A leucine on one of the target's helices, close to a histidine and an acidic loop residue, marks the centre of this site. The target is the phosphocarrier protein HPr from Eubacteriales, and the binder is a nanobody, numbered sequentially along its chain. Every structure and binding outcome here is computed, not measured.

Target sequence: MTVRLQDPEGLHVRNAARIFAAAGDLNAKIRLCLGEKTARADHILELMAMEARAGDFIEIQACGEDAEQAVKTIAQILQK

Starting nanobody: QVQLQESGGGLVQAGGSLRLSCAASGSTFRIWERGWYRQAPGKEREFVAAINGGGSISYADSVKGRFTISRDNAKNTVYLQMNSLKPEDTAVYYCAVVEIGDDVGLYWGQGTQVTVSS

In silico complex, binder last:
């Protein structure tokens, strides 16, 4: 699933931490992709390294028991 | 507040090894994740490696198999063992930590130069 990052400040440590916290509540392995950059949702420093900005399109990949819920939840964090 | 001090950089021949250290001081109680970034001249800063409080470790593809991240919680220190170094590894290496608690914070070191000669 690919979504547009709508936070006007882009991906920053506060929303990266929300992504991490949401991922921890789910039985899924979650990755975010921006072009060729890939970040694991369970590593905030990887999320920050993508340097995603407002308007960037981010692909959400998840696998595991909660994969569908994980994609939906992470998409909502990115689209706020 | 968290202060970070990197050490262990320098000049090394290709194929050689270096070990970087990053000591954290100050209010380190809530540090959750520690890691390393690097930035070569004229390039964007890139992720190198991270280790978090759950023990999860991640590496950039370009360094997998050659670099090893580890930590010593008693010394509030994270390490990066760099083996089989290549000229492409030449960069300023930055220590970074994420604090999670009532607030969320990101802290950086001043960087240490690593130069790999052919």
């Amino acid at each position: 699933m690919t979504v547009r990052l709508q936070d006007p400040e882009g991906l920053h440590v506060r929303n990266a931490a929300r992504i991490f916290a949401a991922a921890g509540d789910l039985n899924a392995k979650i990755r975010l992709c921006l072009g060729e950059k890939t970040a694991r949702a369970d590593h905030i420093l990887e999320l920050m390294a993508m340097e995603a900005r407002a308007g960037d399109f981010i692909e959400i990949q998840a696998c595991g028991e909660d994969a569908e819920q994980a994609v939906k939840t992470i998409a909502q964090i990115l689209q706020k | 507040q968290v202060q970070l001090q990197e050490s262990g950089g320098g000049l090394v021949q290709a194929g050689g090894s270096l070990r970087l250290s990053c000591a954290a001081s100050g209010s380190t109680f809530r540090i959750w994740e520690r890691g390393w970034y690097r930035q070569a001249p004229g390039k964007e800063r890139e992720f190198v490696a991270a280790i978090n409080g759950g023990g999860s470790i991640s590496y950039a593809d370009s360094v997998k198999g050659r670099f090893t991240i580890s930590r010593d919680n008693a010394k509030n220190t994270v390490y990066l063992q760099m083996n089989s170094l290549k000229p492409e590894d030449t960069a300023v290496y930055y220590c970074a930590v994420v604090e999670i608690g009532d607030d969320v914070g990101l802290y950086w070191g001043q960087g240490t130069q690593v130069t790999v000669s052919s």

That leucine, target Leu45, starts out surrounded by binder Glu33, Tyr37, Phe47, Ala50, Ala96 and Val98. CDR2 lies along target Arg40, Asp42 and His43, while CDR3 reaches target Val13, Ala17 and Phe20. Each round mutates the incumbent, the best binder so far.

Round 1 tests R34S, which is predicted to be binding-neutral. In this CDR1 position, arginine and serine alike only graze target Leu45, so the long, charged side chain seems to offer the interface little. Binder Ile100 loses touch with target Phe20. The starting design stays.

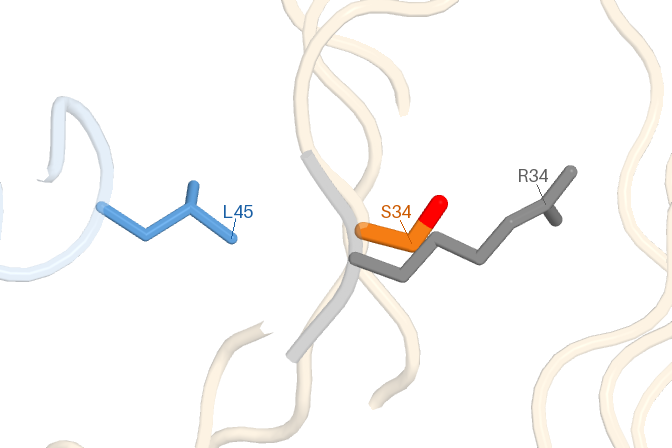
R34S beside target Leu45, with the old side chain gray, the new one orange and target residues blue. Only one of the repeated predictions is pictured each time, with dashes for its possible hydrogen bonds; the description keeps to bonds found in a majority of the models.

Round 2 enters N52R+S58V in CDR2, and the predicted effect is unfavorable. Arg52 keeps the asparagine's hydrogen bond to the backbone of target Asp42 and adds a salt bridge to that residue, but brings its charge near target Arg40. Val58 cannot make the serine's hydrogen bond to target Glu46, and binder Ile57 loses its backbone bond to Arg40. These costs may outweigh the salt bridge, and the pair is dropped.

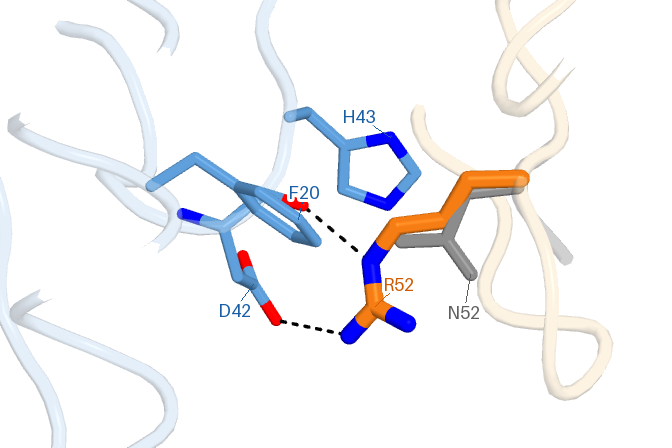
N52R with target Phe20, Asp42 and His43.

With S56Y, in round 3, the modelled binder holds the target far less tightly. Ser56 in CDR2 hydrogen-bonds to target Arg40 and His43. Tyrosine manages only a backbone bond to His43, and the link from binder Ile57 to Arg40 disappears. The ring is probably too large for this polar spot.

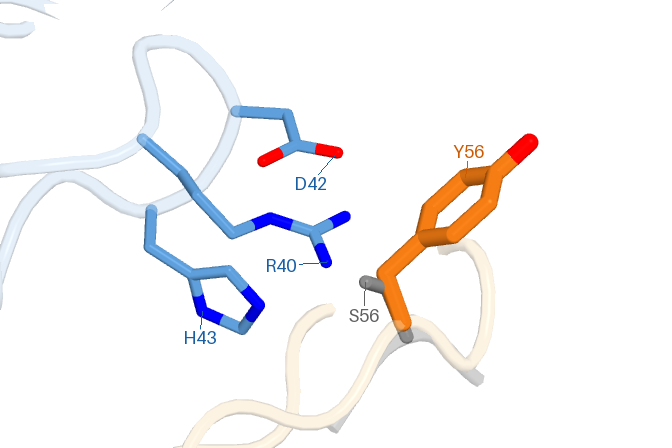
S56Y with target Arg40, Asp42 and His43.

Given V104L, in round 4, predicted binding drops. The CDR3 valine rests against target Val13 and Ala17, whereas leucine leaves both for target Arg14. The shorter side chain appears to fit this nonpolar helix face better, and it stays.

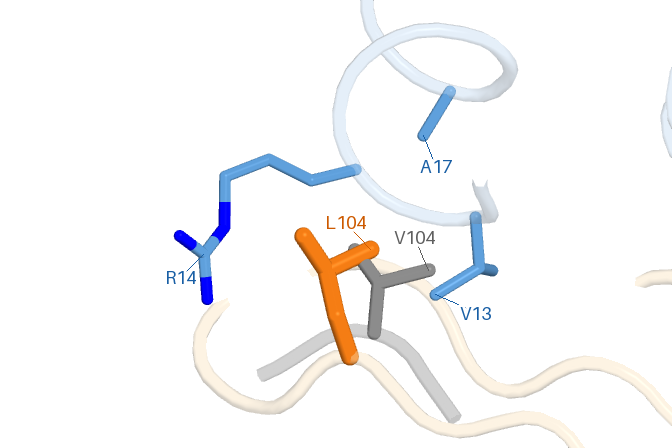
V104L with target Val13, Arg14 and Ala17.

The binder bearing E33R, in round 5, is expected to stick far worse than the incumbent. Glu33 in CDR1 hydrogen-bonds to target His43 and to the backbone of target Ile44 and Leu45. A carboxylate suits the exposed amide groups at the start of a helix, and arginine cannot accept their hydrogen bonds. The variant has no reliable placement on the target.

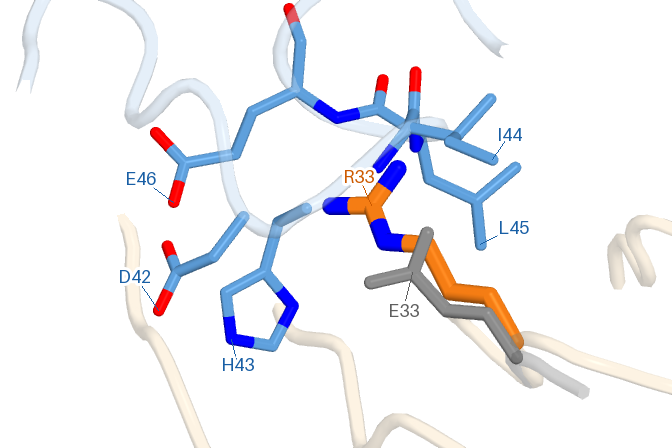
E33R laid onto the earlier design's pose, with target residues Asp42 through Glu46.

Round 6 tries W32M+N52K+L106D, and the computed verdict is a large loss. The original residues meet target Phe20, the Asp42 and His43 loop, and Val13, respectively. No trustworthy complex emerges. Putting aspartate next to a nonpolar valine is a plausible cost, but the mutations cannot be separated.

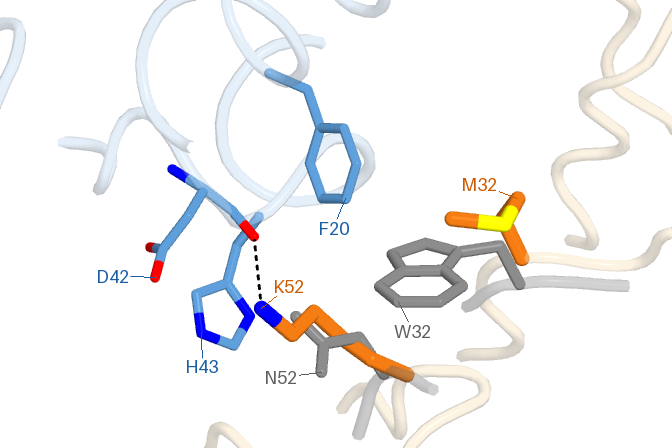
N52K and W32M with target Phe20, Asp42 and His43.

In round 7, S56T+V104Y is predicted to hinder binding. Thr56 stays against target His43 with a backbone hydrogen bond, but lacks the serine's bond to target Arg40. Tyr104 spans target Val13, Arg14 and Ala17, while binder Leu106 shifts from Val13 to target Met48 and binder Ile100 leaves target Phe20. Either mutation could be responsible, and neither is kept.

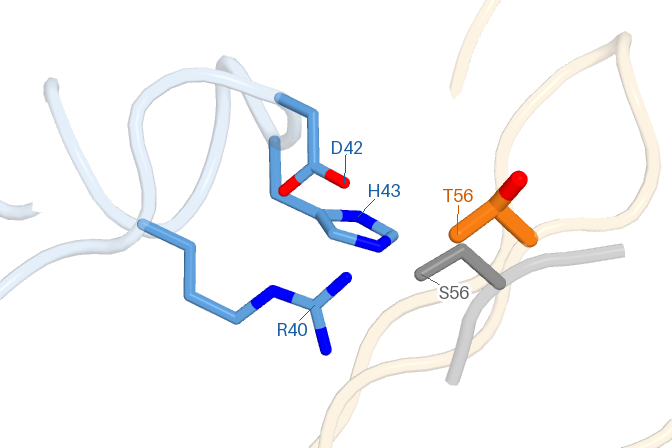
S56T with target Arg40, Asp42 and His43.

Round 8 enters N52R+S56G+L106D, with a strongly unfavorable predicted effect. The model cannot settle on a bound arrangement. Glycine removes the hydroxyl serving target Arg40 and His43, arginine replaces the compact partner of target Asp42, and aspartate again replaces the leucine beside target Val13. Their separate shares are unknown.

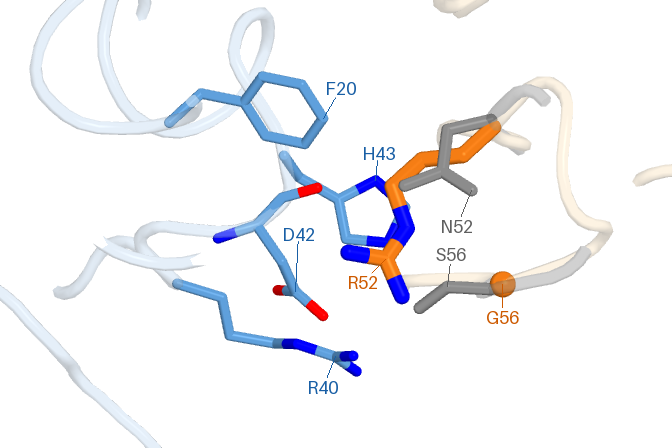
N52R and S56G laid onto the earlier design's pose, with target Phe20, Arg40, Asp42 and His43.

With G53I+G54R+E99V, in round 9, the binder is predicted to grip more tightly. The CDR2 glycines had no steady target contact. Now Ile53 and Arg54 both lie against target Phe20, and binder Asn52 joins them as binder Ile100 withdraws. Position 99 in CDR3 makes no lasting contact before or after. Covering the aromatic ring is a plausible source of the gain, though no mutation is tested alone. This becomes the incumbent.

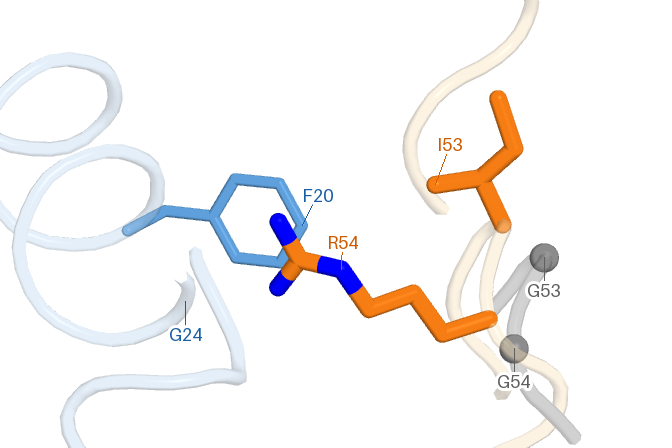
G54R and G53I with target Phe20 and Gly24.

Given R34V+I57L, in round 10, computed binding stays about level. Val34 remains at the fringe of target Leu45. Leu57 in CDR2 keeps the hydrogen bond to target Arg40, which uses the binder's backbone and needs no particular side chain. Binder Ser58 gains packing with target Glu46, and binder Asn52 leaves target Phe20. The incumbent stands.

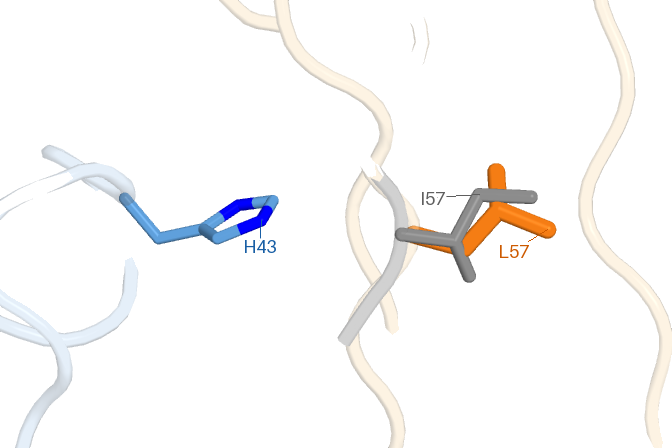
I57L beside target His43.

The binder bearing R34S, in round 11, is expected to stick better than the incumbent. Serine still only brushes target Leu45, so the contacts do not explain the gain. The same mutation was neutral in the starting design, which suggests that its value depends on the surrounding sequence. It is carried forward.

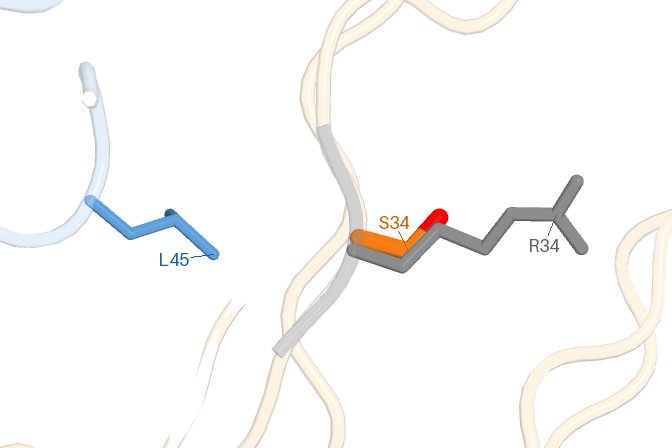
R34S beside target Leu45.

Round 12 tries I57K+A96E, and the computed verdict is a large loss. In this incumbent, position 57 is only marginally in touch with target Arg40 and His43, and lysine is no different. Glu96 in CDR3 contacts target Leu45 as alanine did, but presses a charge against a hydrophobic side chain. That seems the likelier cost, although lysine near Arg40 may contribute. Both are discarded.

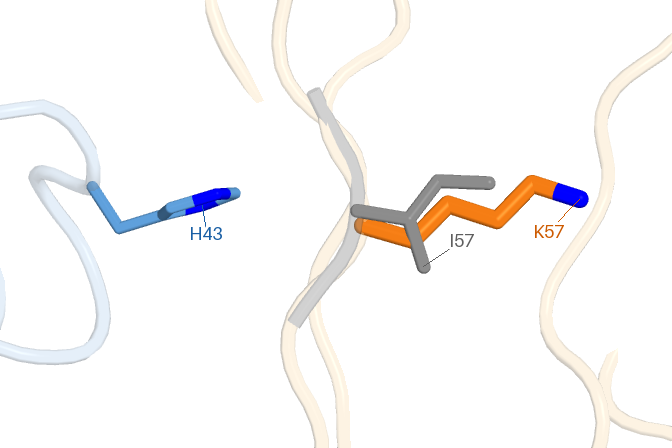
I57K beside target His43.

In round 13, L106V is predicted to be roughly binding-neutral. The smaller CDR3 residue keeps target Val13 and adds target Met48. Binder Tyr37 gains a hydrogen bond to the backbone of target Ala49, binder Glu44 a salt bridge to target Lys37, and binder Val104 a contact with target Arg14, while binder Val98 loses Val13. The extra contacts bring no clear advantage, so leucine stays.

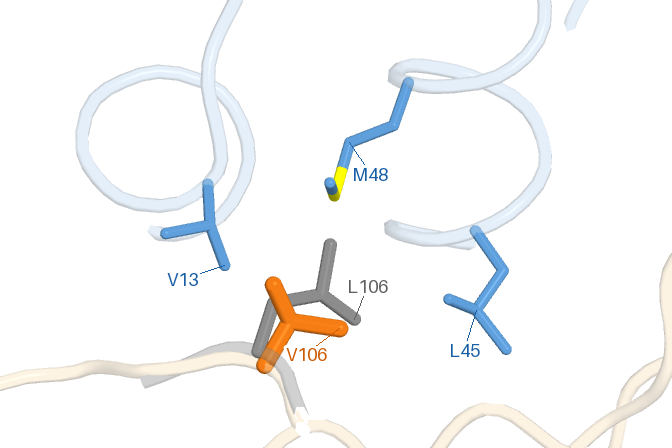
L106V with target Val13, Leu45 and Met48.

Round 14 enters N52M, and the predicted effect is strongly unfavorable. Methionine still touches target Phe20 and His43 but loses the hydrogen bond to the backbone of target Asp42. Among other shifts, binder Ile53 comes off Phe20 and binder Trp32 off target Ala17. Asparagine probably positions CDR2 through both its bond and its small size, since arginine kept the bond in round 2 and that variant also fell behind.

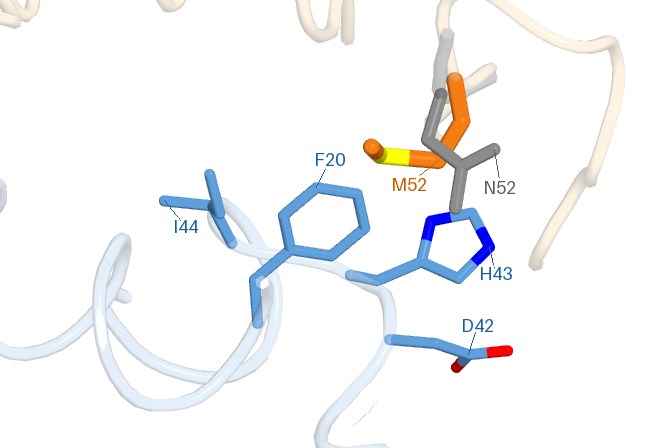
N52M with target Phe20, Asp42, His43 and Ile44.

With E33K+S56I+V98Q, in round 15, the binder is predicted to hold far less tightly. No dependable docked structure results. The mutations remove the carboxylate at the backbone of target Ile44 and Leu45, remove the hydroxyl at target Arg40 and His43, and put a polar group where Val98 met target Val13, Ile44 and Leu45. Any of these could hurt.

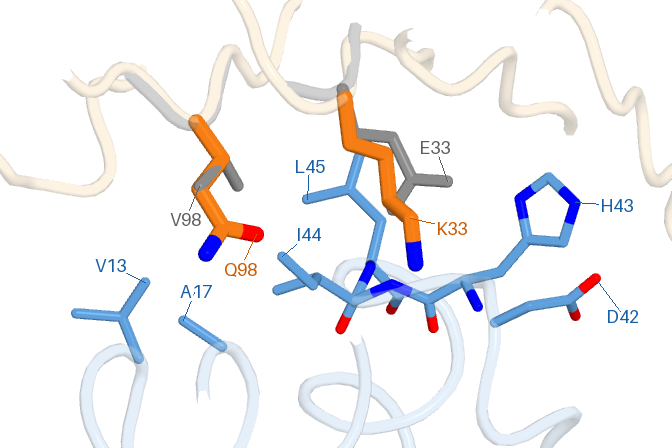
E33K and V98Q laid onto the earlier design's pose, with target Val13, Ala17 and Asp42 through Leu45.

Given E33V+V98I, in round 16, predicted binding drops steeply. Again the binder's placement is uncertain. Isoleucine is a modest change from valine, whereas Val33 gives up the glutamate's hydrogen bonds to target His43, Ile44 and Leu45. In light of round 5, the missing glutamate is the stronger suspect.

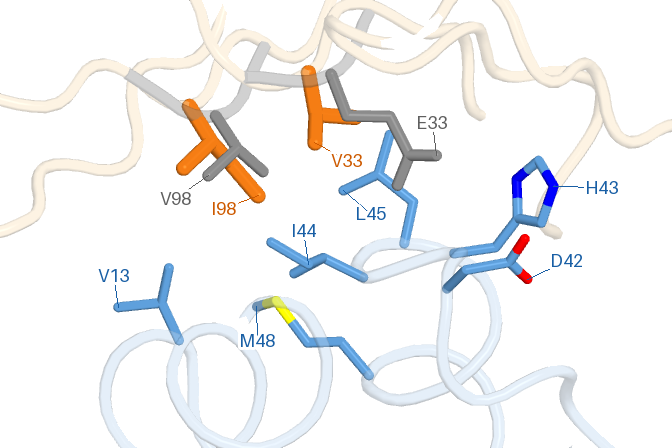
E33V and V98I with target Val13, Asp42 through Leu45, and Met48.

The binder bearing T28S+W32L, in round 17, is expected to stick better than the incumbent. Both positions are in CDR1, and neither residue at 28 steadily touches the target. Trp32 lay against target Ala17 and Phe20, while Leu32 meets target Ile44, and binder Val104 picks up target Arg14. With CDR2 already covering Phe20, a smaller aliphatic residue may fit better here, though T28S could contribute. Both are kept.

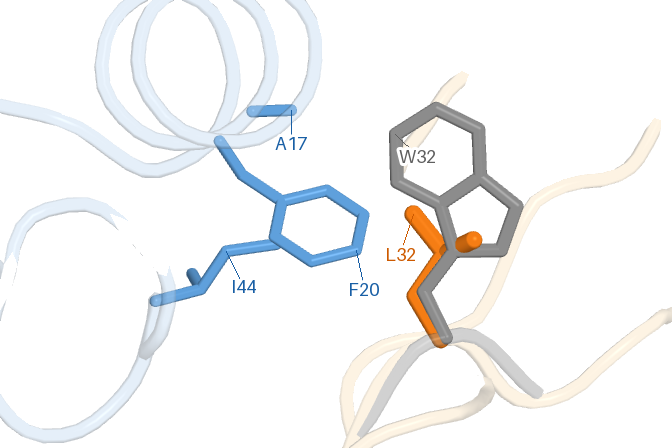
W32L with target Ala17, Phe20 and Ile44.

The best design overall carries T28S+W32L+R34S+G53I+G54R+E99V. It is predicted to bind far better than the start, with a confidently modelled interface.

Final nanobody: QVQLQESGGGLVQAGGSLRLSCAASGSSFRILESGWYRQAPGKEREFVAAINIRGSISYADSVKGRFTISRDNAKNTVYLQMNSLKPEDTAVYYCAVVVIGDDVGLYWGQGTQVTVSS

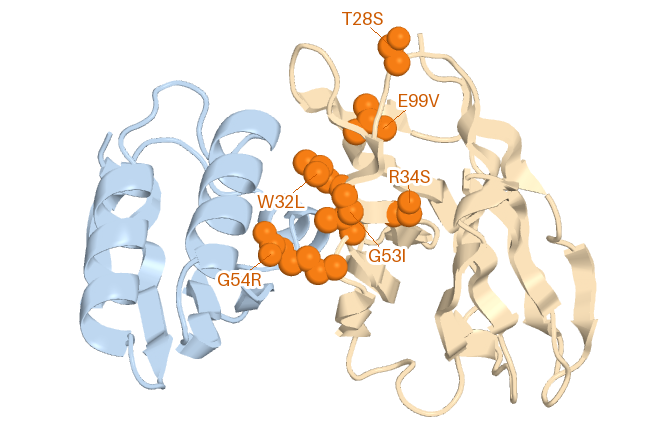
The whole final complex, with the target pale blue, the binder pale orange and side chains that differ from the start as orange spheres.

The predictions favor a binder that pairs precise polar contacts with close hydrophobic cover. The polar part is glutamate at binder position 33, facing target His43 and the backbone of Ile44 and Leu45, with compact Asn52 at target Asp42 and Ser56 at target Arg40 and His43. Every variant replacing one of these fares worse. Binder Ser58 adds a hydrogen bond to target Glu46, and the framework's Glu44 and Arg45, never mutated here, form salt bridges with target Lys37 and Glu51.

For the cover, the models favor uncharged residues around target Leu45, supplied by binder Tyr37, Phe47, Ala50, Ala96 and Val98. The best design also sets Ile53 and Arg54 against target Phe20, Leu32 against target Ile44, and Val104 and Leu106 against target Val13, with valine tolerated at 106 and serine favored at 34 in this setting. The predictions argue against bulk at 52, 56 or 104 and against losing the carboxylate at 33. Less certainly, since these mutations never come alone, they also argue against charge at 96 or 106.